# Reading a charged and greasy site: antibody swaps against a DUF1987 protein

The target is a DUF1987 domain-containing protein from a Bacteroidota bacterium, and the sequence shown may be just one domain of it. The site poses a mixed chemical problem. Arg77 puts a positive charge on one helix, Glu115 and Glu118 put negative charges on another, and Phe11, Leu31 and Pro32 offer greasy loop surface beside polar Tyr70 and Asn72. A binder has to satisfy all of these at once.

The binder is an antibody Fv, a heavy-chain and a light-chain variable domain. Structures and outcomes alike are computed from modelled interfaces, not measured by experiment. Each variant is compared with the baseline, meaning the best design so far. Residues are numbered sequentially along each chain, not by an antibody scheme.

Target sequence: MELLRIESTKFTPGILLDPHTHVLEFYGFSLPENAIEFYDPVIHWIANYKNKILSMSAFPNIHVIFKFSYFNSSSLRKIIEIFGHFSELYHKGVPITISWQYDSEDLSMAESGKEIGEIAKIPVTLVAYN

Starting binder, heavy-chain then light-chain: VH: EVQLQESGPSLVKPSQTLSLTCSVTGDSINSGEWSWIRKFPGNKLEYMGYIQEQDRTHYHPSLKSRISITRDTSKNQHYLQLSSVTTEDTATYYCANEDRLYWGEGTLVTVSA VL: DIVLTQSPATLSVTPGDSVSLSCRASQSVYYFVHWYQQKSHESPRLLIKYAHFRLSGIPSRFSGSGSGTDFTLSINSVETEDFGMYFCQQLYSATRTFGGGTKLEIK

Here is the predicted structure of the unmutated complex.
Amino acid sequence: MELLRIESTKFTPGILLDPHTHVLEFYGFSLPENAIEFYDPVIHWIANYKNKILSMSAFPNIHVIFKFSYFNSSSLRKIIEIFGHFSELYHKGVPITISWQYDSEDLSMAESGKEIGEIAKIPVTLVAYN
Amino acid sequence: EVQLQESGPSLVKPSQTLSLTCSVTGDSINSGEWSWIRKFPGNKLEYMGYIQEQDRTHYHPSLKSRISITRDTSKNQHYLQLSSVTTEDTATYYCANEDRLYWGEGTLVTVSA
Amino acid sequence: DIVLTQSPATLSVTPGDSVSLSCRASQSVYYFVHWYQQKSHESPRLLIKYAHFRLSGIPSRFSGSGSGTDFTLSINSVETEDFGMYFCQQLYSATRTFGGGTKLEIK
């Protein structure tokens, strides 16, 4: 399967999903005009990637990195859906880690990462910067 | 402390436009989904729609031809307009932001000749 | 529209009883279901979000479970303040919908 790259804009996040290094990155601002149209291709890619990983005889280490500056409510629901796929990998024994990076002055972003991890039932490592 | 307060007429005549204001204090409406929900006699709830960043809206399909949700960020208010009302639009109207756990107290609007 | 069917419509119980309220969706909504309580003359109060996450300040006797199309709100040892209406809501689709509600009343 091919690498998925979406360049960030003022209103939409940058996304880099590398199926060869198993590093999955989400960053920037998430205010897409239509969250379904923006995220559903990403979610489809992730679902296919998940199924491919689960079919392997040995699981790779997967590193997921979130570094959002902001996201709106419609984006939040899509992020939770994405976490659902990562949670399935985690509970099936795949060595997957989720790093939620946040500005040290943005404690509400840190709380969001913690809460999303609890909702999706997957551990989240909170990583402050600045 | 965040407060949402609905205001507007409690009585509207059939065929008129129902207009309500939600005044928000303690938080900004510049971001998030700011919604209108109504409760009919008989305890049925209907999610009418919302307005979000860049004034983008979503409306329940059954209301799309006669609903308008707008906002004025300088006044920290958002508004509901529902045109061509009938007695079936009699309900308690709430403004809300469910993701932030904000609900107004609700205002009863009766549509009657 | 995604239709949510709540059952039973009315549930008559004595304080101390344990109960389960059902919400069924017409199509999969994953775990994107919220549970609200609404007492007479009050605004809805969110109890459980995303099927199972109980909000801070909500008594531990409330719990939620389910995914896909079948969801349950459980109340262990009903207290007198628990009587009222209970609604499920799906937020999987942009057109959010509520169930018809279950009235929890004293026997």
């Amino acid at each position: 399967m091919e690498l998925l790259r979406i360049e960030s804009t003022k209103f939409t996040p940058g996304i880099l999903l590398d199926p060869h290094t198993h590093v999955l990155e989400f960053y920037g601002f998430s205010l897409p005009e239509n969250a379904i149209e923006f995220y559903d291709p990403v979610i489809h890619w992730i679902a296919n990637y998940k199924n491919k990983i689960l079919s392997m005889s040995a699981f790779p280490n997967i590193h997921v990195i979130f570094k959002f500056s902001y996201f709106n409510s419609s984006s939040l629901r899509k992020i939770i859906e994405i976490f659902g796929h990562f949670s399935e990998l985690y509970h099936k024994g795949v060595p997957i880690t989720i790093s939620w990076q946040y500005d040290s002055e943005d404690l509400s972003m840190a709380e969001s990462g913690k809460e999303i991890g609890e909702i999706a039932k997957i551990p989240v490592t909170l990583v402050a910067y600045n | 402390e965040v407060q949402l307060q609905e205001s507007g007429p409690s009585l509207v005549k059939p065929s008129q436009t129902l207009s309500l204001t939600c005044s928000v204090t303690g938080d900004s409406i510049n971001s998030g989904e700011w919604s209108w929900i109504r409760k009919f006699p008989g305890n049925k709830l209907e999610y009418m729609g919302y307005i979000q960043e860049q004034d983008r809206t979503h409306y329940h399909p059954s209301l799309k031809s006669r609903i308008s949700i707008t906002r004025d960020t300088s006044k920290n208010q958002h508004y509901l307009q529902l045109s061509s009302v009938t007695t079936e639009d009699t309900a308690t109207y709430y403004c809300a932001n469910e993701d932030r756990l904000y609900w107004g107290e609700g205002t009863l609007v009766t549509v009657s000749a | 529209d995604i239709v949510l069917t709540q059952s039973p419509a009315t549930l008559s119980v004595t304080p101390g009883d344990s109960v389960s309220l059902s919400c069924r969706a017409s199509q999969s909504v994953y775990y994107f279901v919220h549970w609200y309580q609404q007492k007479s003359h009050e605004s809805p109060r969110l109890l459980i979000k995303y099927a199972h996450f109980r909000l801070s300040g909500i008594p531990s006797r409330f719990s939620g479970s389910g995914s896909g199309t079948d969801f349950t709100l459980s109340i262990n040892s009903v207290e007198t303040e628990d009587f009222g209406m209970y609604f499920c809501q799906q937020l999987y689709s942009a057109t959010r919908t509520f169930g018809g509600g279950t009235k929890l009343e004293i026997k």

## The second loops of both chains

The first swap is in the second heavy-chain loop (CDR-H2): arginine 56 to phenylalanine. The arginine's side chain hydrogen-bonds to the backbone of target Leu31 and rests against target Glu33. If this swap is made, the binder is predicted to bind the target better, so Phe56 joins the baseline. The phenylalanine still rests against Glu33, but the hydrogen bond is gone. A large, uncharged side chain may suit this spot, though the contacts alone don't show why.

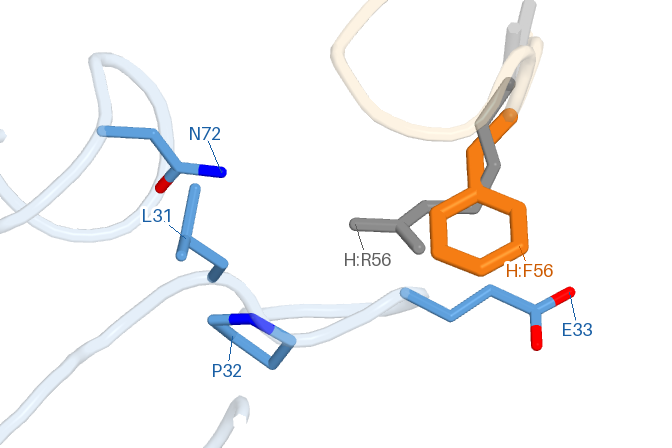
Heavy-chain arginine 56 to phenylalanine near target Leu31, Pro32, Glu33 and Asn72, with the old side chain gray, the new one orange and the target's residues blue. Throughout, dashed lines are the polar contacts of just the one model drawn; only those that persist from model to model count as bonds in the text.

Next come two light-chain swaps together: lysine 49 to isoleucine and histidine 52 to tyrosine. Lys49, a framework residue, forms a salt bridge with target Glu115. His52, in CDR-L2, hydrogen-bonds to the backbone of target Ile119 and touches Lys121. Following these swaps, the complex with the target is predicted to be far less stable, and the baseline stays put. Tyr52 keeps both of the histidine's contacts, while Ile49 finds no steady partner and neighboring Phe53 loses Ile119. The lost charge pairing with Glu115 is a likely cause, but the pair cannot be separated.

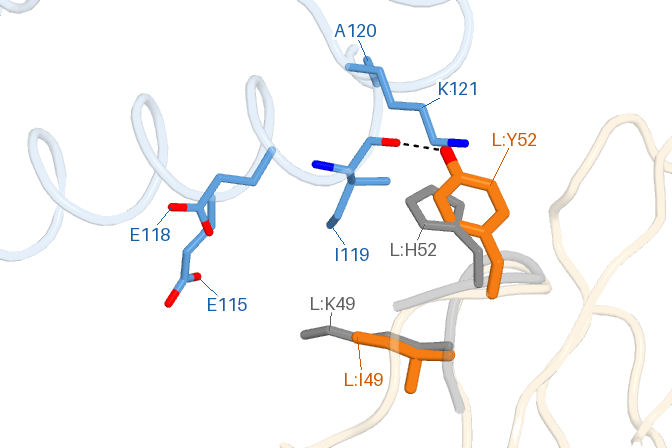
Light-chain lysine 49 to isoleucine and histidine 52 to tyrosine, near target Glu115, Glu118, Ile119, Ala120 and Lys121.

It is heavy-chain glutamate 33 to leucine, with phenylalanine 56 to tyrosine, that is evaluated now. The binder's Glu33, in CDR-H1, sits against target Ser73 and forms a salt bridge with target Arg77; Phe56 rests against the target's own Glu33. The resulting binder is predicted to be far looser than the baseline, which is kept. Leu33 touches Asn72 instead, and heavy-chain Asp99 loses its salt bridge with Arg77 too. Tyr56 stays where Phe56 was. Leucine has no charge to offer Arg77, which probably accounts for at least part of the loss.

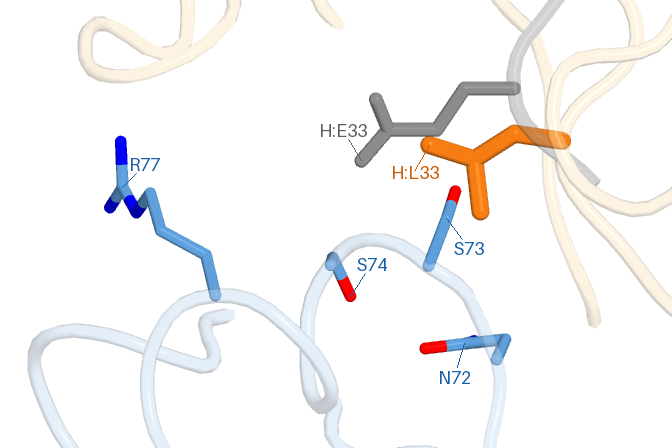
Heavy-chain glutamate 33 to leucine, near target Asn72, Ser73, Ser74 and Arg77.

Another pair joins two swaps already seen in other company: heavy-chain phenylalanine 56 to tyrosine and light-chain histidine 52 to tyrosine. The old residues rest against target Glu33 and bind the Ile119 backbone and Lys121, respectively. Against the target, this variant is predicted to perform far worse than the baseline, so neither swap is carried forward. Both tyrosines reproduce the contacts of the residues they replace. The contacts therefore leave the drop unexplained.

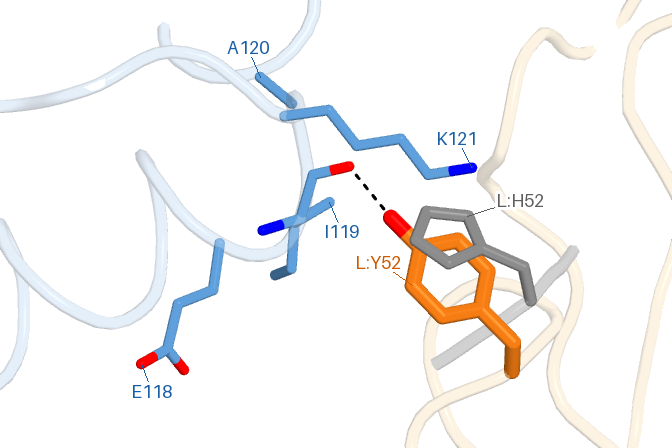
Light-chain histidine 52 to tyrosine, near target Glu118, Ile119, Ala120 and Lys121.

## The third loops around Arg77

Two heavy-chain swaps follow: serine 31 to glycine in CDR-H1 and aspartate 99 to threonine in CDR-H3. Ser31 only grazes target Tyr70. Asp99 hydrogen-bonds to Ser73 and forms a salt bridge with Arg77. In this model, the two swaps appear to leave the binder far worse at binding the target, and the baseline is unchanged. Thr99 keeps the hydrogen bond to Ser73 but not the salt bridge, and light-chain Leu91 loses its contact with Arg77. Neutral threonine cannot pair with the arginine's charge, a plausible cause, though glycine's share is unknown.

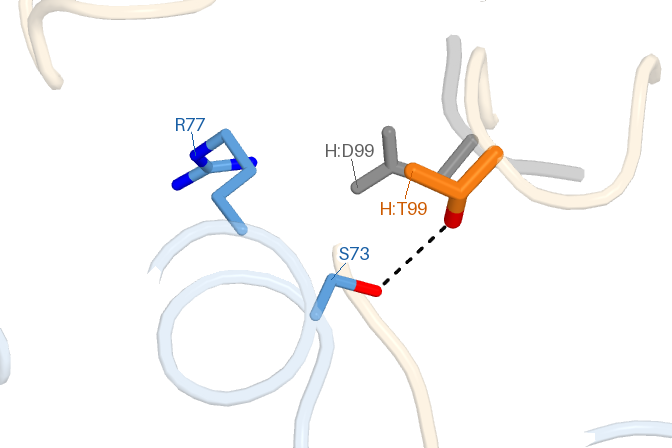
Heavy-chain aspartate 99 to threonine, near target Ser73 and Arg77.

The next variant pairs heavy-chain glutamate 98 to aspartate, in CDR-H3, with light-chain arginine 96 to phenylalanine, in CDR-L3. Glu98 has no steady target contact, and Arg96 sits close to target Arg77, positive beside positive. By computation, the variant is annotated as affinity-enhancing, and both swaps enter the baseline. Asp98 now hydrogen-bonds to Ser73, while neighboring Asp99 gives up its contacts with Ser73 and Arg77. Phe96 lies against Arg77. Removing a like charge probably helps, although heavy-chain Arg100 now comes close to Arg77, and the two swaps are not tested apart.

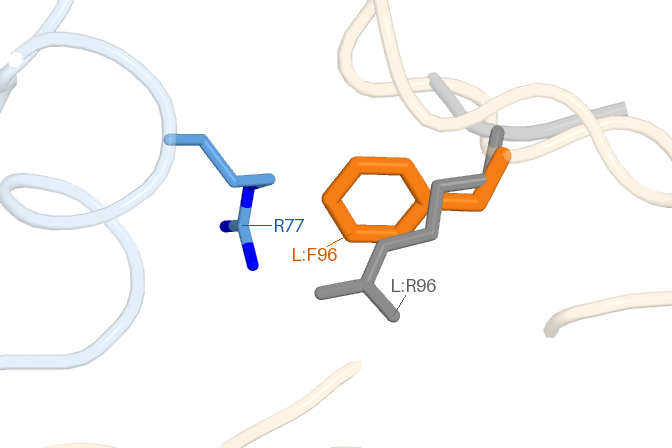
Light-chain arginine 96 to phenylalanine, near target Arg77.

## The second heavy-chain loop, facing Leu31 and Tyr70

Back in CDR-H2, the swap is heavy-chain phenylalanine 56 to leucine, at the residue resting against target Glu33. If it is made, the binder is predicted to bind the target about equally well, and the baseline keeps Phe56. Leu56 holds the same contact, while nearby Glu53 loses a hydrogen bond to Asn72. The position seems to need greasy bulk more than an aromatic ring.

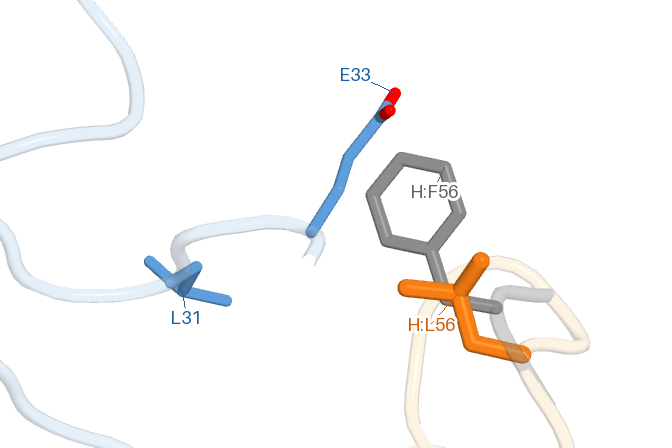
Heavy-chain phenylalanine 56 to leucine, near target Leu31 and Glu33.

One residue pair along, heavy-chain glutamate 53 to phenylalanine is tried by itself. Glu53 lies against target Leu31 and hydrogen-bonds to Tyr70 and Asn72. Following this swap, the complex is predicted to be far less stable, so Glu53 remains. Phe53 covers Phe11 and Leu31, but its hydrogen bonds are gone, and the binder's Glu33 loses its salt bridge with Arg77. The likely reason is that a phenylalanine side chain cannot replace glutamate's hydrogen bonds to this polar pair.

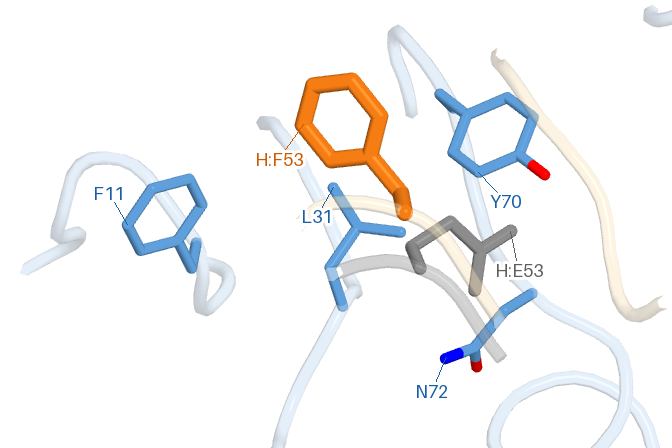
Heavy-chain glutamate 53 to phenylalanine, near target Phe11, Leu31, Tyr70 and Asn72.

Now heavy-chain phenylalanine 56 to tyrosine is evaluated alongside light-chain tyrosine 30 to histidine. Phe56 rests against target Glu33; Tyr30, in CDR-L1, has no steady contact. The resulting binder is predicted to be about as tight as the baseline, which is kept. Tyr56 repeats the old contact and His30 makes none, so a small effect is unsurprising.

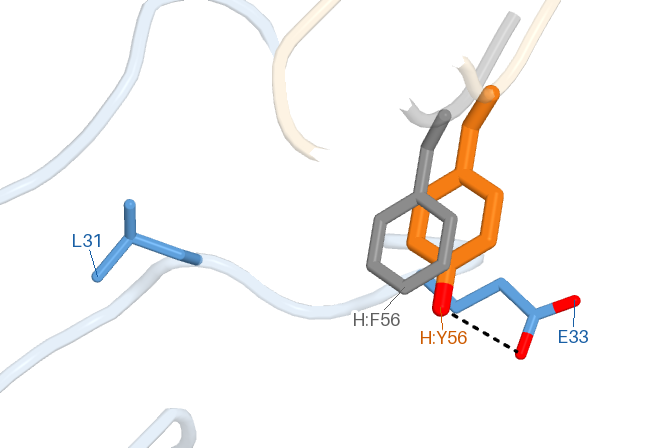
Heavy-chain phenylalanine 56 to tyrosine, near target Leu31 and Glu33.

Position 53 returns with heavy-chain glutamate 53 to arginine, again replacing the residue that lies against Leu31 and hydrogen-bonds to Tyr70 and Asn72. Against the target, this variant is predicted to perform worse than the baseline, and Glu53 stays. Arg53 rests on Tyr70 without either hydrogen bond. The binder's Glu33 again loses its salt bridge with Arg77, though it gains a hydrogen bond to the backbone of Ser73. Reversing the charge here probably disturbs a polar network that glutamate supports.

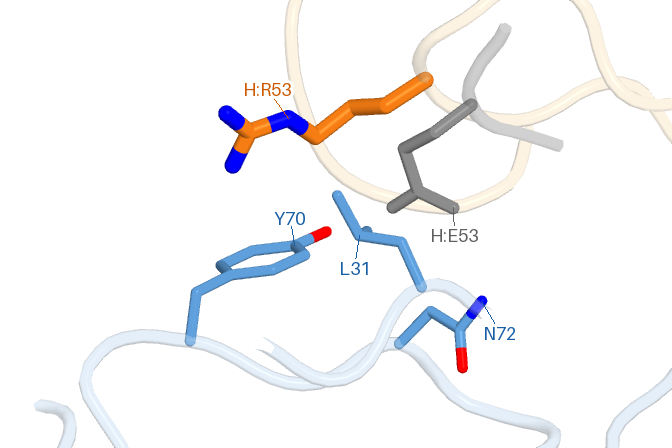
Heavy-chain glutamate 53 to arginine, near target Leu31, Tyr70 and Asn72.

## The light-chain loops and the CDR-H1 glutamate

Two light-chain swaps come together: tyrosine 30 to tryptophan in CDR-L1 and leucine 91 to aspartate in CDR-L3. Tyr30 has no steady target contact; Leu91 lies against Arg77. In this model, the swaps appear to leave the binder no better or worse at binding the target, and neither is adopted. Trp30 reaches Glu81, Gly84 and His85, Asp91 stays against Arg77, and Tyr92 gains a hydrogen bond to Glu81. Why these additions bring no predicted gain is not clear from the contacts.

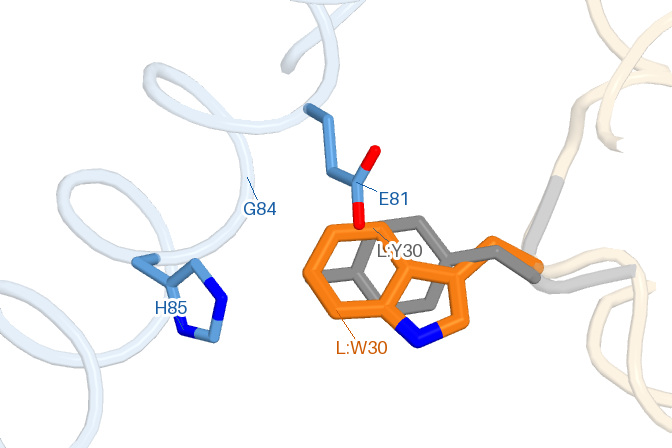
Light-chain tyrosine 30 to tryptophan, near target Glu81, Gly84 and His85.

The next variant combines heavy-chain glutamate 33 to aspartate with light-chain histidine 52 to glutamine. Glu33 holds Ser73 and Arg77; His52 hydrogen-bonds to the Ile119 backbone and touches Ile119 and Lys121. The variant is annotated, again by prediction, as strongly affinity-lowering, and the baseline stands. Asp33 merely grazes Ser73, Ser74 and Arg77, while Gln52 trades the Ile119 backbone for a hydrogen bond to Lys121. Aspartate keeps the charge but is shorter, which may weaken its hold on Arg77; the glutamine may also contribute.

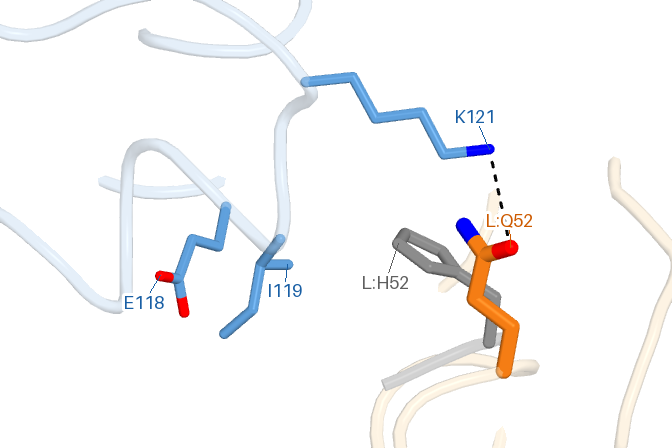
Light-chain histidine 52 to glutamine, near target Glu118, Ile119 and Lys121.

## The heavy-chain loops over Phe11

Here heavy-chain glycine 32 to alanine, in CDR-H1, is paired with glutamine 54 to valine, in CDR-H2. Gly32 grazes target Tyr70. Gln54 covers Phe11, and its side chain hydrogen-bonds to the backbone of Leu31. If both swaps are made, the binder is predicted to bind the target worse, so both are dropped. Ala32 touches Asn72, and Val54 keeps Phe11 but not the hydrogen bond. Gln52 gains Ser74 as Glu53 loses Asn72. This mixed exchange doesn't reveal which swap is costly.

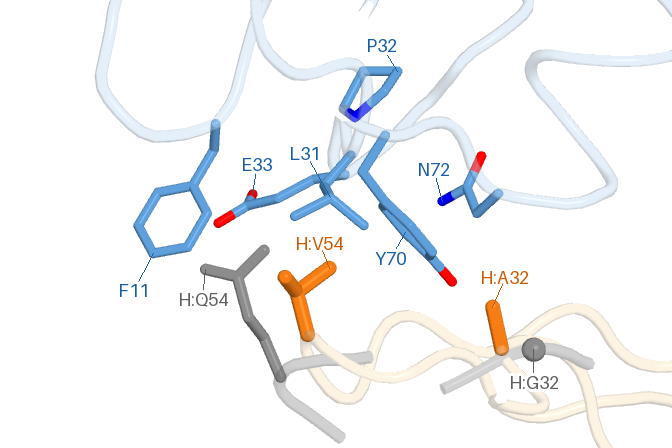
Heavy-chain glycine 32 to alanine and glutamine 54 to valine, near target Phe11, Leu31, Pro32, Glu33, Tyr70 and Asn72.

Heavy-chain phenylalanine 56 to tyrosine now stands alone, at the residue resting against target Glu33. Following it, the complex is predicted to be about equally stable, and Phe56 is retained. The contact is unchanged, so the extra hydroxyl seems to matter little here.

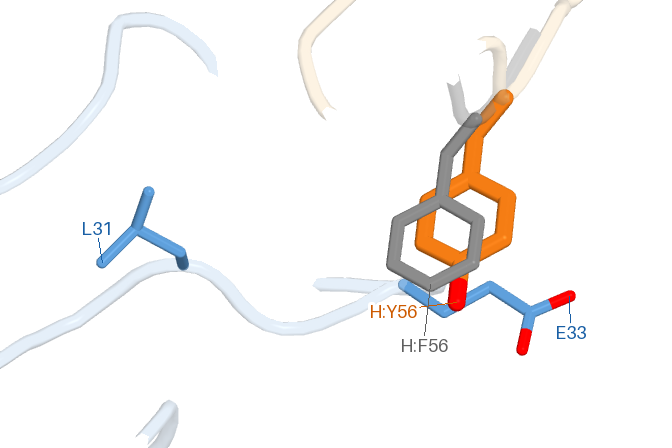
Heavy-chain phenylalanine 56 to tyrosine as a single swap, near target Leu31 and Glu33.

Position 54 is revisited with heavy-chain glutamine 54 to leucine, together with light-chain alanine 94 to aspartate in CDR-L3. Gln54 covers Phe11 and hydrogen-bonds to the Leu31 backbone; Ala94 grazes Ile36. The resulting binder is predicted to be tighter than the baseline, and both swaps are carried forward. Leu54 stays on Phe11 without the hydrogen bond, and Asp94 settles against Ile36. Gln52 gains hydrogen bonds to Asn72 and Ser74, while Phe56 also reaches Pro32. Greasy leucine plausibly suits Phe11, but the credit is shared.

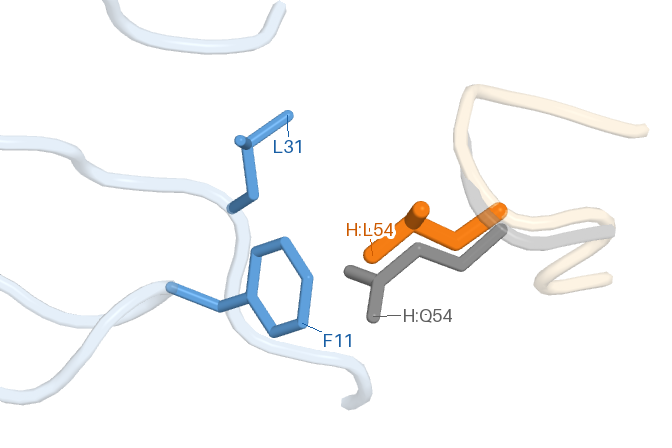
Heavy-chain glutamine 54 to leucine, near target Phe11 and Leu31.

The two chains' residues 30 change next: heavy-chain asparagine 30 to threonine and light-chain tyrosine 30 to tryptophan. Neither old residue has a steady target contact. Against the target, this variant is predicted to perform on par with the baseline, which is unchanged. Thr30 still touches nothing steadily, and Trp30 again meets Glu81, Gly84 and His85, extra contact that brings no predicted benefit.

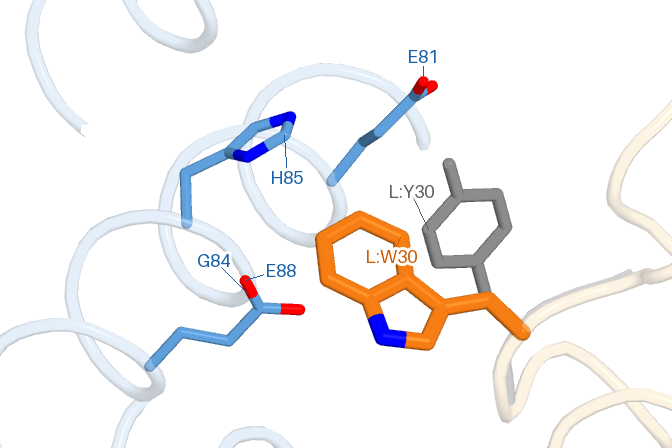
Light-chain tyrosine 30 to tryptophan, near target Glu81, Gly84, His85 and Glu88.

Two heavy-chain swaps share the next variant: glutamate 33 to glutamine and leucine 54 to phenylalanine. Glu33 sits against Ser73 and pairs with Arg77; Leu54 covers Phe11. In this model, the swaps appear to leave the binder worse at binding the target, and the baseline holds. Gln33 hydrogen-bonds to Ser74 but has lost the salt bridge, while Phe54 remains on Phe11. Glutamine's missing charge is a likely factor, though Phe54 may share the blame.

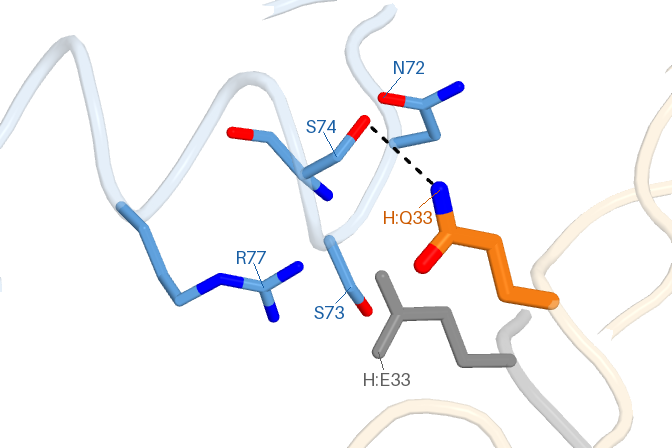
Heavy-chain glutamate 33 to glutamine, near target Asn72, Ser73, Ser74 and Arg77.

The overall best is therefore the design carrying heavy-chain Leu54, Phe56 and Asp98 with light-chain Asp94 and Phe96. It is predicted to bind far better than the starting design, through an interface modelled with confidence.

Final binder, heavy-chain then light-chain: VH: EVQLQESGPSLVKPSQTLSLTCSVTGDSINSGEWSWIRKFPGNKLEYMGYIQELDFTHYHPSLKSRISITRDTSKNQHYLQLSSVTTEDTATYYCANDDRLYWGEGTLVTVSA VL: DIVLTQSPATLSVTPGDSVSLSCRASQSVYYFVHWYQQKSHESPRLLIKYAHFRLSGIPSRFSGSGSGTDFTLSINSVETEDFGMYFCQQLYSDTFTFGGGTKLEIK

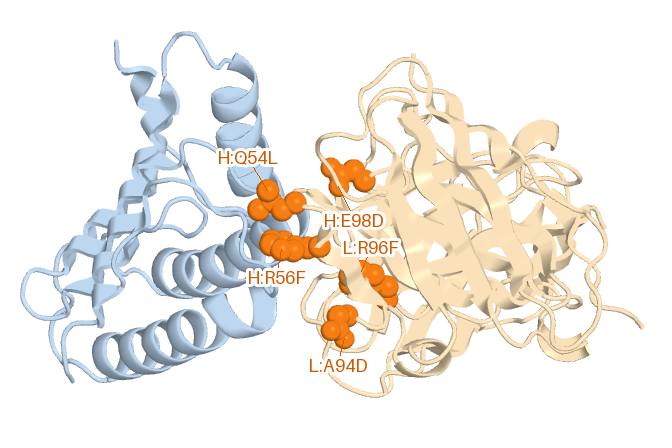
The whole final complex, with the target pale blue, the binder pale orange and the side chains that differ from the start shown as orange spheres.

## What this target wants from a binder

The predictions favor an acid facing Arg77. Heavy-chain Glu33 fills that role, and leucine, aspartate and glutamine all fall short there, though always with a second swap present. Around the same arginine, light-chain Phe96 is favored over a like-charged arginine, with Asp98 on Ser73 as its untested partner in that gain.

In CDR-H2, the clearest lesson is Glu53: phenylalanine and arginine, each tried alone, are both predicted to cost binding. Position 56 favors uncharged bulk over the original arginine, with phenylalanine, leucine and tyrosine about equal. Over Phe11, leucine 54 belongs to the best design, but every swap there came with another, so that preference is tentative, as is the one for light-chain Asp94 beside Ile36.

On the light chain, the predictions favor keeping Lys49 opposite Glu115 and His52 at Ile119 and Lys121. Variants changing His52 all fare far worse, but never with that swap alone. Light-chain position 30 is tolerant, and filling it with tryptophan earns nothing. Above all, avoid giving up charge pairing at Arg77 or the hydrogen bonds to Tyr70 and Asn72 merely to gain greasy contact.